The target was a hemerythrin-like metal-binding protein from Desulfovibrionaceae. Its site was a helical surface mixing hydrophobic, polar and charged side chains, and the binder was a nanobody.

Target sequence: MHQIEWHDSHSVGVPSIDEQHKRLVALTNRLFLAIMDETGETALGDVLDELADYAVYHFTHEEGLLHLHGYPDELLTEHRAEHAALTDQVHEYIERYREDPACLDLSVYVFLRDWTTEHMSRSDSKYSEFLQARAAE

Starting nanobody: QVQLVESGGGLVQPGGSLRLSCAASGFSIKDYYMYWVRQAPGKGPEWLSHMSRDGSTIKYTDSVKGRFTISRDNAKNTLYLQMNSLKPDDTAVYYCVAYNYRYGGENYWGQGTQVTVSS

The predicted pose of the binder on its target:
């Protein structure tokens, strides 16, 4: 089971977004460590809460940059829908965890790891040249 | 009809204070993450501050920490930004943003209010 390693290929060339992506990667990797640490049931819930809050912050920042710079509405709508779907899923994991802490396992980490890496490489890459051409920070 | 309307901008001298308001209609801000964003002339947008739905998480960018305070009044359906110790670099259009991840991701923007800090 490999944790996410940040590579230059993950960069979208926008400093604020790259820093937030690195933070999301770090939080996702902390989730793996929390699941593997049997003494950390409270820590797992805390990491999920932190990840959910940070994801919402990051998604609205990213969407806001796209909106203010005039990213095409159809593409922005698709991008928002992906963000909303992940956010909804993470909150569902939090609700399940609060009801039964033993309910969550490595499948949660695998889902988040795969979503994060695929979203950065496919969906976020679509706006990279657009925002760079507009000198977005 | 959903609407966010910012107000309270204007001309102020360095060191002064302003209180921005963002009145929401057509939805309840209690269900939304709320943000303040500004855009100075010739610069990109800067995310200043946000507040989680229940108000338990409040964040500020470094450039405004200690000078600006975000707050909300759910009964008045209004978000606020108290801005103290204003500097010329704070000159910008200030936007209110509301976000809810449910229902396919709802994201609402106000039209902005101008703040000018000049002697």
């Amino acid at each position: 089971m490999h944790q996410i390693e940040w590579h230059d290929s993950h960069s979208v060339g926008v400093p604020s977004i790259d820093e937030q992506h690195k933070r999301l990667v770090a939080l996702t990797n902390r989730l793996f460590l929390a699941i593997m640490d049997e003494t950390g049931e409270t820590a797992l819930g805390d990491v999920l809460d932190e990840l959910a809050d940070y994801a919402v912050y990051h998604f609205t920042h990213e969407e806001g940059l796209l909106h203010l710079h005039g990213y095409p509405d159809e593409l922005l709508t698709e991008h928002r829908a992906e963000h909303a779907a992940l956010t909804d899923q993470v909150h569902e994991y939090i609700e399940r965890y609060r009801e039964d802490p033993a309910c969550l396992d490595l499948s949660v980490y695998v889902f988040l790891r795969d979503w994060t890496t695929e979203h950065m490489s496919r969906s976020d890459s679509k706006y990279s040249e657009f925002l760079q051409a507009r000198a977005a920070e | 009809q959903v609407q966010l309307v910012e107000s309270g901008g204007g001309l102020v001298q360095p060191g002064g204070s302003l209180r921005l308001s963002c009145a929401a209609s057509g939805f309840s801000i209690k269900d939304y993450y709320m943000y303040w964003v500004r855009q100075a002339p010739g610069k990109g947008p800067e995310w200043l501050s946000h507040m989680s739905r229940d108000g338990s998480t409040i964040k500020y960018t470094d450039s405004v920490k200690g000078r600006f305070t975000i707050s909300r009044d759910n009964a008045k359906n209004t978000l606020y930004l108290q801005m103290n110790s204003l500097k010329p670099d704070d000159t910008a259009v200030y936007y209110c943003v509301a976000y809810n991840y449910r229902y396919g991701g709802e994201n609402y923007w106000g039209q902005g209010t101008q703040v000018t800090v000049s002697s």

Residues are numbered sequentially along each chain, without an antibody numbering scheme. Every structure and outcome here came from computation, with no affinity measured. Each candidate was a single edit to the incumbent, the best design up to that point.

## Candidate 1: Y101R

Y101R, in CDR3, was predicted to weaken binding. The tyrosine had rested against target T87, D88 and H91, whereas the arginine variant could not be placed reliably. A flexible, charged chain may have been a poor substitute for a flat ring, despite the acidic neighbour.

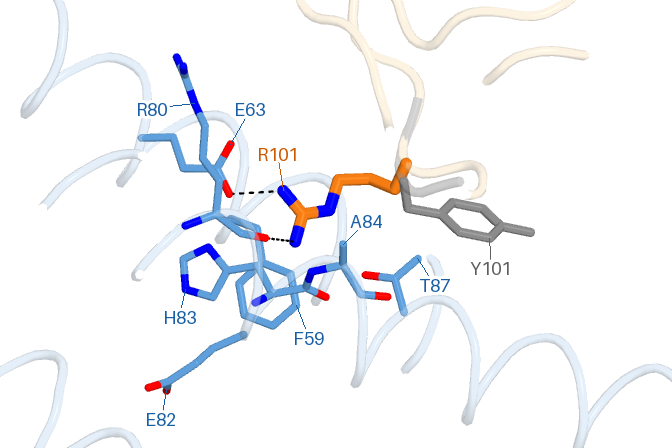
Y101R near target E63, H83 and T87, with the old side chain gray, the new one orange and target residues blue. Dashes in these pictures mark polar contacts in a single prediction; the text follows the consensus of the predictions, so the two can differ.

## Candidate 2: G104Y

With G104Y, also in CDR3, computed binding went down. The glycine had only grazed target R80, A81 and A84, and no dependable binding mode emerged with tyrosine. The ring may have crowded the helix, or the loop may have needed glycine's flexibility.

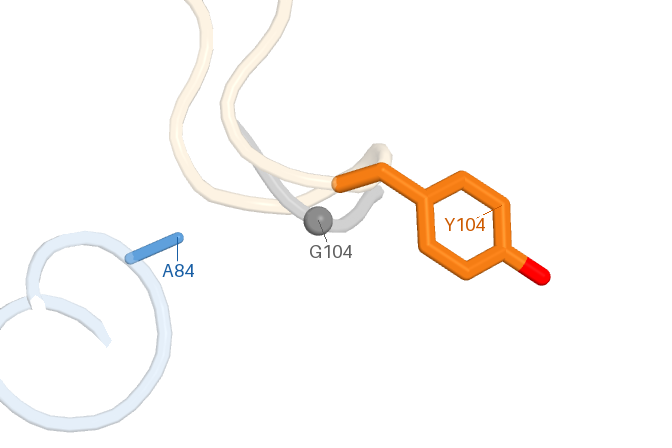
G104Y beside target A84.

## Candidate 3: H50I

The CDR2 edit H50I was predicted to bind more tightly and became the incumbent. Histidine had contacted target Y57, and isoleucine reached both Y57 and T60, plausibly because a branched hydrocarbon suited that ring and methyl group.

Elsewhere, binder T57 settled against target D53 and binder R102 formed a salt bridge with target D88, while binder N107 lost its hydrogen bond to target E63.

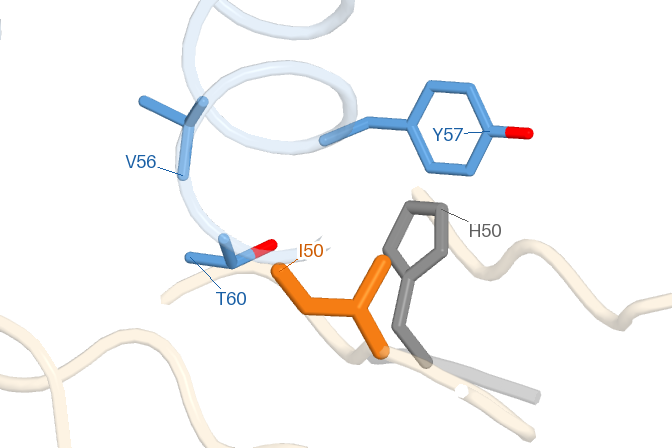
H50I with target V56, Y57 and T60.

## Candidate 4: Y101L

Y101L underperformed badly in silico. The incumbent's tyrosine lay across target A84, T87, D88 and H91, but with leucine the arrangement of the complex was uncertain. Hydrophobicity alone apparently could not replace the broad, hydroxyl-bearing ring.

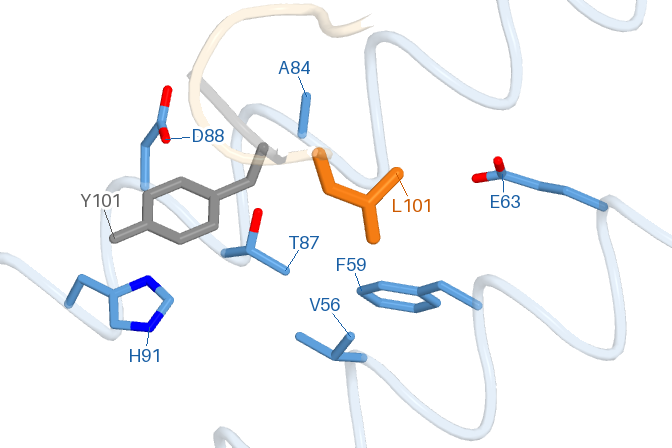
Y101L with target A84, T87, D88 and H91.

## Candidate 5: Y33F

Y33F, in CDR1, was expected to be a much weaker binder. The tyrosine had leaned on target V56 and hydrogen-bonded to target D53. The variant had no trustworthy placement, and since phenylalanine lacks only the hydroxyl, that group probably mattered.

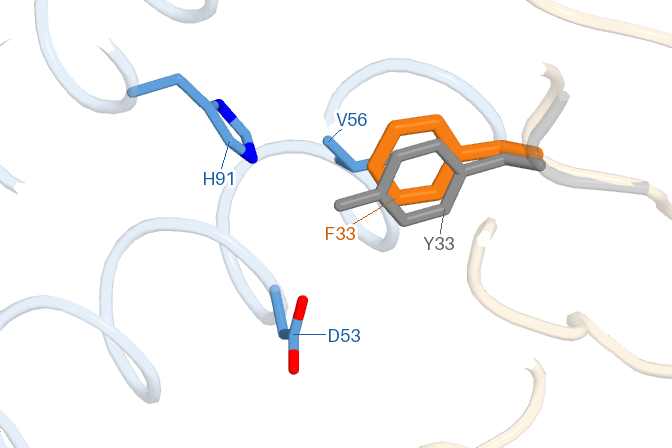
Y33F laid onto the earlier design's pose, near target D53, V56 and H91.

## Candidate 6: I50E

Computed binding went down with I50E. Where isoleucine had fitted against target Y57 and T60, glutamate only brushed Y57, suggesting that a carboxylate suited this patch poorly. Binder N107 regained its hydrogen bond to target E63, but binder W47 lost one to target T60, and binder T57 lost both its bond and its packing with target D53.

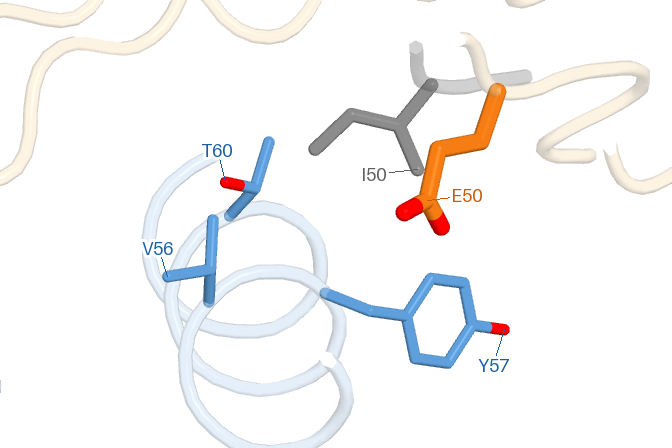
I50E with target V56, Y57 and T60.

## Candidate 7: Y33H

Y33H was predicted to weaken binding greatly. Tyrosine's contacts with target D53 and V56 gave way to an unresolved binding mode. Histidine is aromatic and can form hydrogen bonds, but its shorter reach may have prevented it from serving both partners.

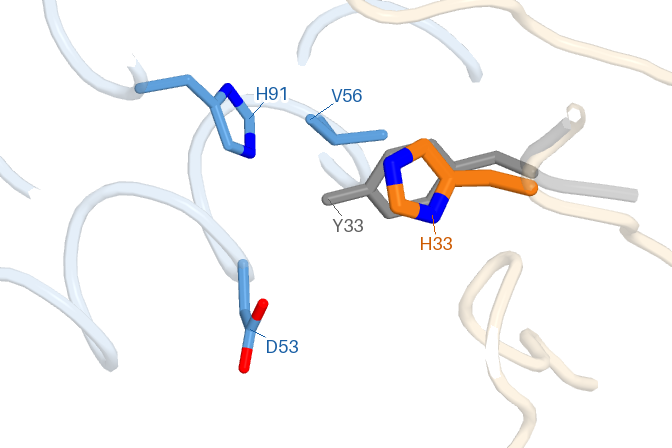
Y33H near target D53, V56 and H91.

## Candidate 8: Y33N

Y33N also underperformed by a wide margin in silico, and yielded no reliable complex. The small amide presumably could neither cover target V56 nor reach target D53. Together, the three replacements suggested that both the ring and its distant hydroxyl counted.

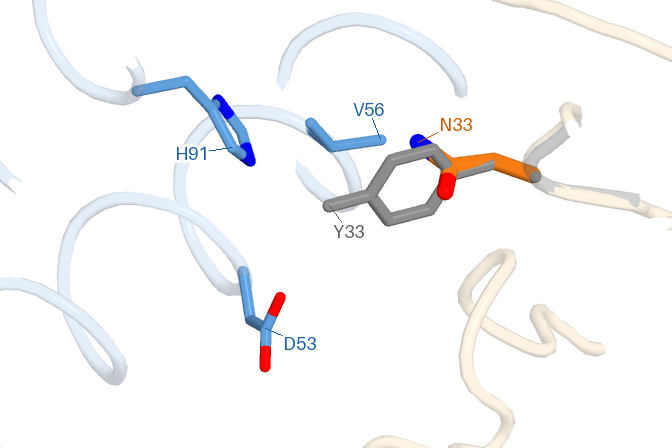
Y33N laid onto the earlier design's pose, near target D53, V56 and H91.

## Candidate 9: Y99H

Computed binding went down sharply with Y99H, in CDR3. Tyrosine had sat against target V56 and T60, while the histidine variant found no convincing fit. The smaller ring may have surrendered that packing without supplying anything in return.

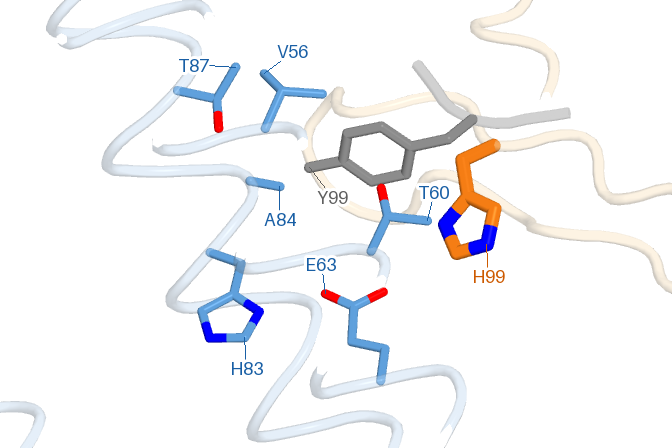
Y99H near target V56, T60 and E63.

## Candidate 10: Y99L

Y99L was predicted to bind far more weakly. Leucine might have seemed compatible with tyrosine's partners, target V56 and T60, yet the variant's placement was unreliable. Nonpolar character was apparently not enough here.

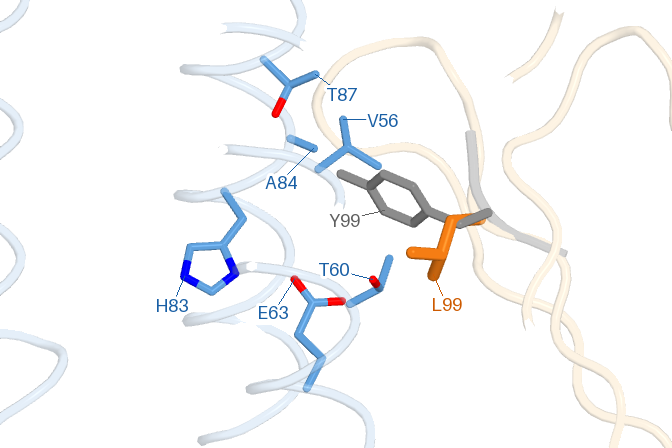
Y99L laid onto the earlier design's pose, near target V56, T60 and E63.

## Candidate 11: Y99D

Y99D was predicted to strengthen binding and joined H50I in the incumbent. Aspartate gave up the packing against target V56 and T60 but formed a salt bridge with target R80, despite lying close to the like charge of target E63.

Binder I50 gained contact with target V56, and binder Y101 left target D88 and H91 while gaining V56 and F59. The new charge pair and this repacking probably compensated for the missing ring, as histidine and leucine apparently could not.

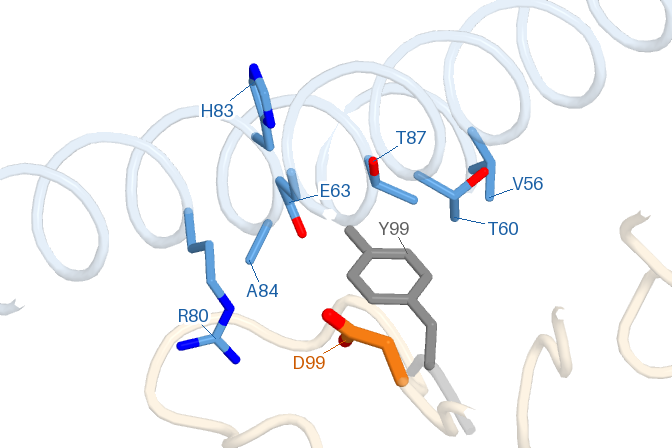
Y99D with target V56, T60, E63 and R80.

## Candidate 12: T57Y

T57Y, in CDR2, was expected to be a much stronger binder and was carried forward. Threonine had touched and hydrogen-bonded to target D53. The new tyrosine lost that bond but kept the contact and extended to the target's own Y57. Meeting that aromatic ring likely outweighed the lost polar interaction.

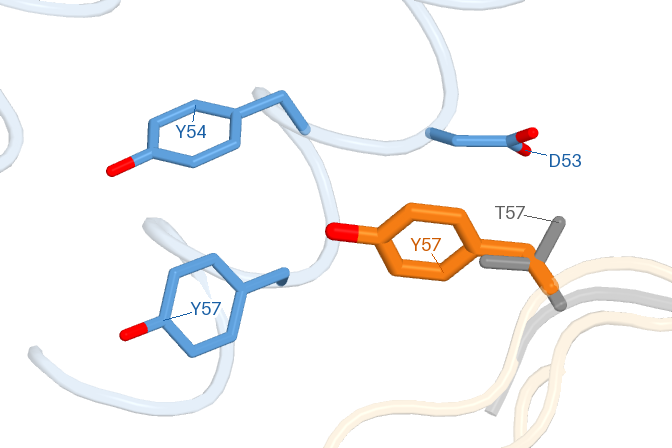
Binder edit T57Y with target D53, Y54 and Y57.

## Candidate 13: Y57V

Editing the same binder position, Y57V sent computed binding steeply down. Valine still touched target D53 but no longer met target Y57. Being about the size of the original threonine, it was probably too short.

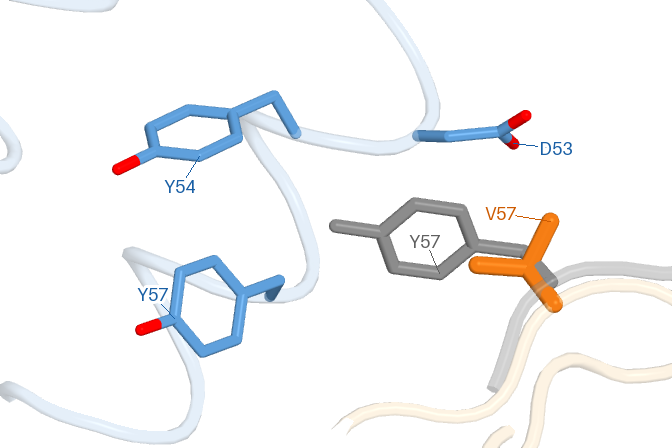
Binder edit Y57V with target D53, Y54 and Y57.

## Candidate 14: Y101W

Y101W was predicted to bind more weakly. In the incumbent, the tyrosine nestled among target V56, F59, T60, E63, H83, A84 and T87 and hydrogen-bonded to E63. Tryptophan kept all those neighbours but lacked the bond, and binder R53 lost its hydrogen bond to target H91. The larger ring seemed to add nothing to offset these losses.

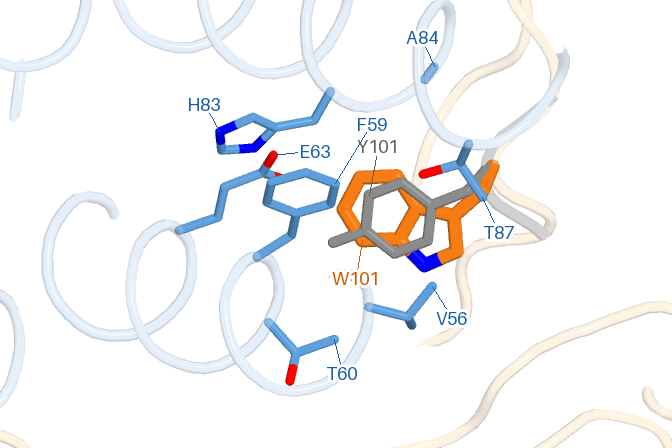
Y101W among target V56, F59, E63, H83 and T87.

## Candidate 15: Y35T

The CDR1 edit Y35T underperformed heavily in silico. Tyrosine had pressed against target T60, which threonine scarcely reached. Binder Y103 also lost its contact with target A85 and its backbone hydrogen bond to target D88, hinting that the ring at 35 helped hold CDR3 in position.

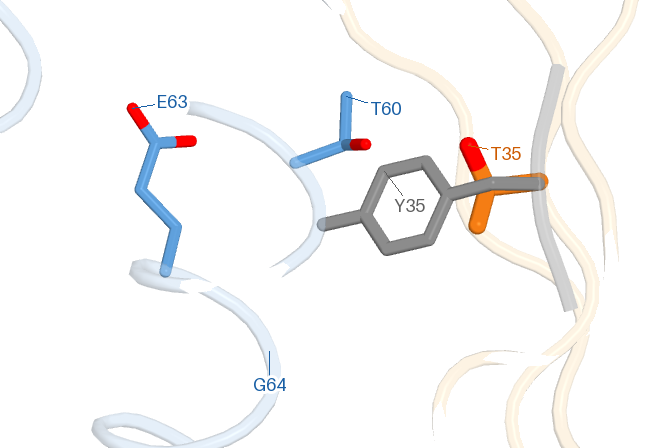
Y35T near target T60, E63 and G64.

## Candidate 16: Y57L

The binder edit Y57L was predicted to weaken binding substantially. Like valine, leucine retained target D53 but missed target Y57. Binder Y101 gained a hydrogen bond to the backbone of target T60, while binder Y103 lost contact with target A85. A longer aliphatic chain apparently still could not stand in for the ring.

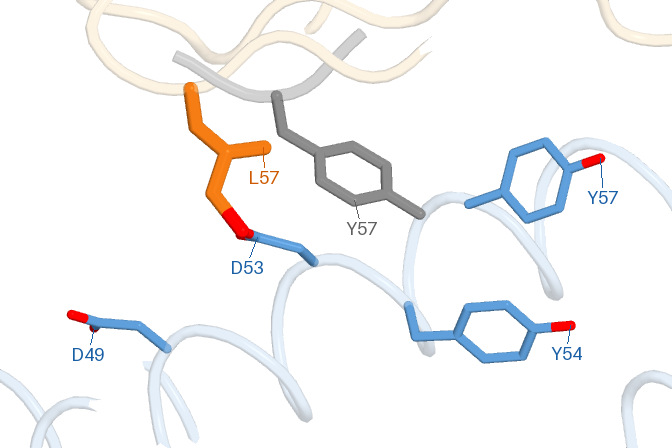
Binder edit Y57L with target D53, Y54 and Y57.

## What the target wanted

The best design overall was candidate 12, carrying H50I, Y99D and T57Y. It had a confidently modelled interface and was predicted to bind much more tightly than the starting nanobody.

Final sequence: QVQLVESGGGLVQPGGSLRLSCAASGFSIKDYYMYWVRQAPGKGPEWLSIMSRDGSYIKYTDSVKGRFTISRDNAKNTLYLQMNSLKPDDTAVYYCVADNYRYGGENYWGQGTQVTVSS

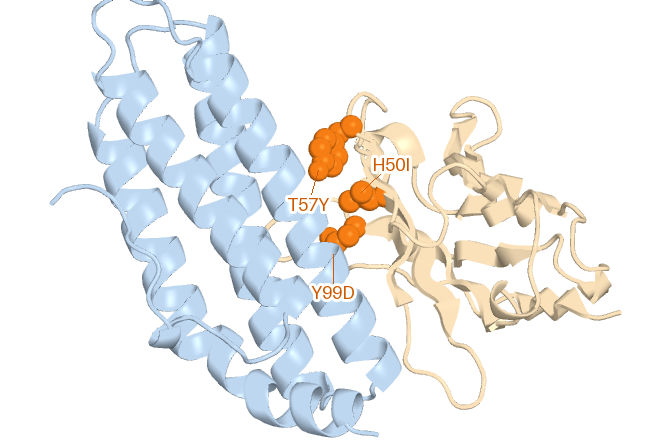
The whole final complex, with the target pale blue, the binder pale orange and side chains that differ from the start as orange spheres.

The predictions favored covering the patch around target V56, Y57 and T60 with a branched hydrophobe at binder position 50 and tyrosines at 33, 35 and 57. In the final model, binder Y33 hydrogen-bonded to target H91 rather than D53, so its hydroxyl's partner was less certain than the preference for tyrosine. In CDR3, they favored aspartate at 99 to pair with target R80, tyrosine at 101 to combine broad packing with a bond to target E63, and glycine over tyrosine at 104.

Other modelled contacts went untested by edits. Binder R102 paired with target D88, while framework residues V37, P45, W47, Y95 and W109 covered the helical stretch from target Y57 to H69.

The predictions argued against an acid at binder position 50, histidine or leucine at 99, short or aliphatic side chains at 57, and shrinking the ring at 35. At 33 and 101, they disfavored even other aromatic residues in place of tyrosine.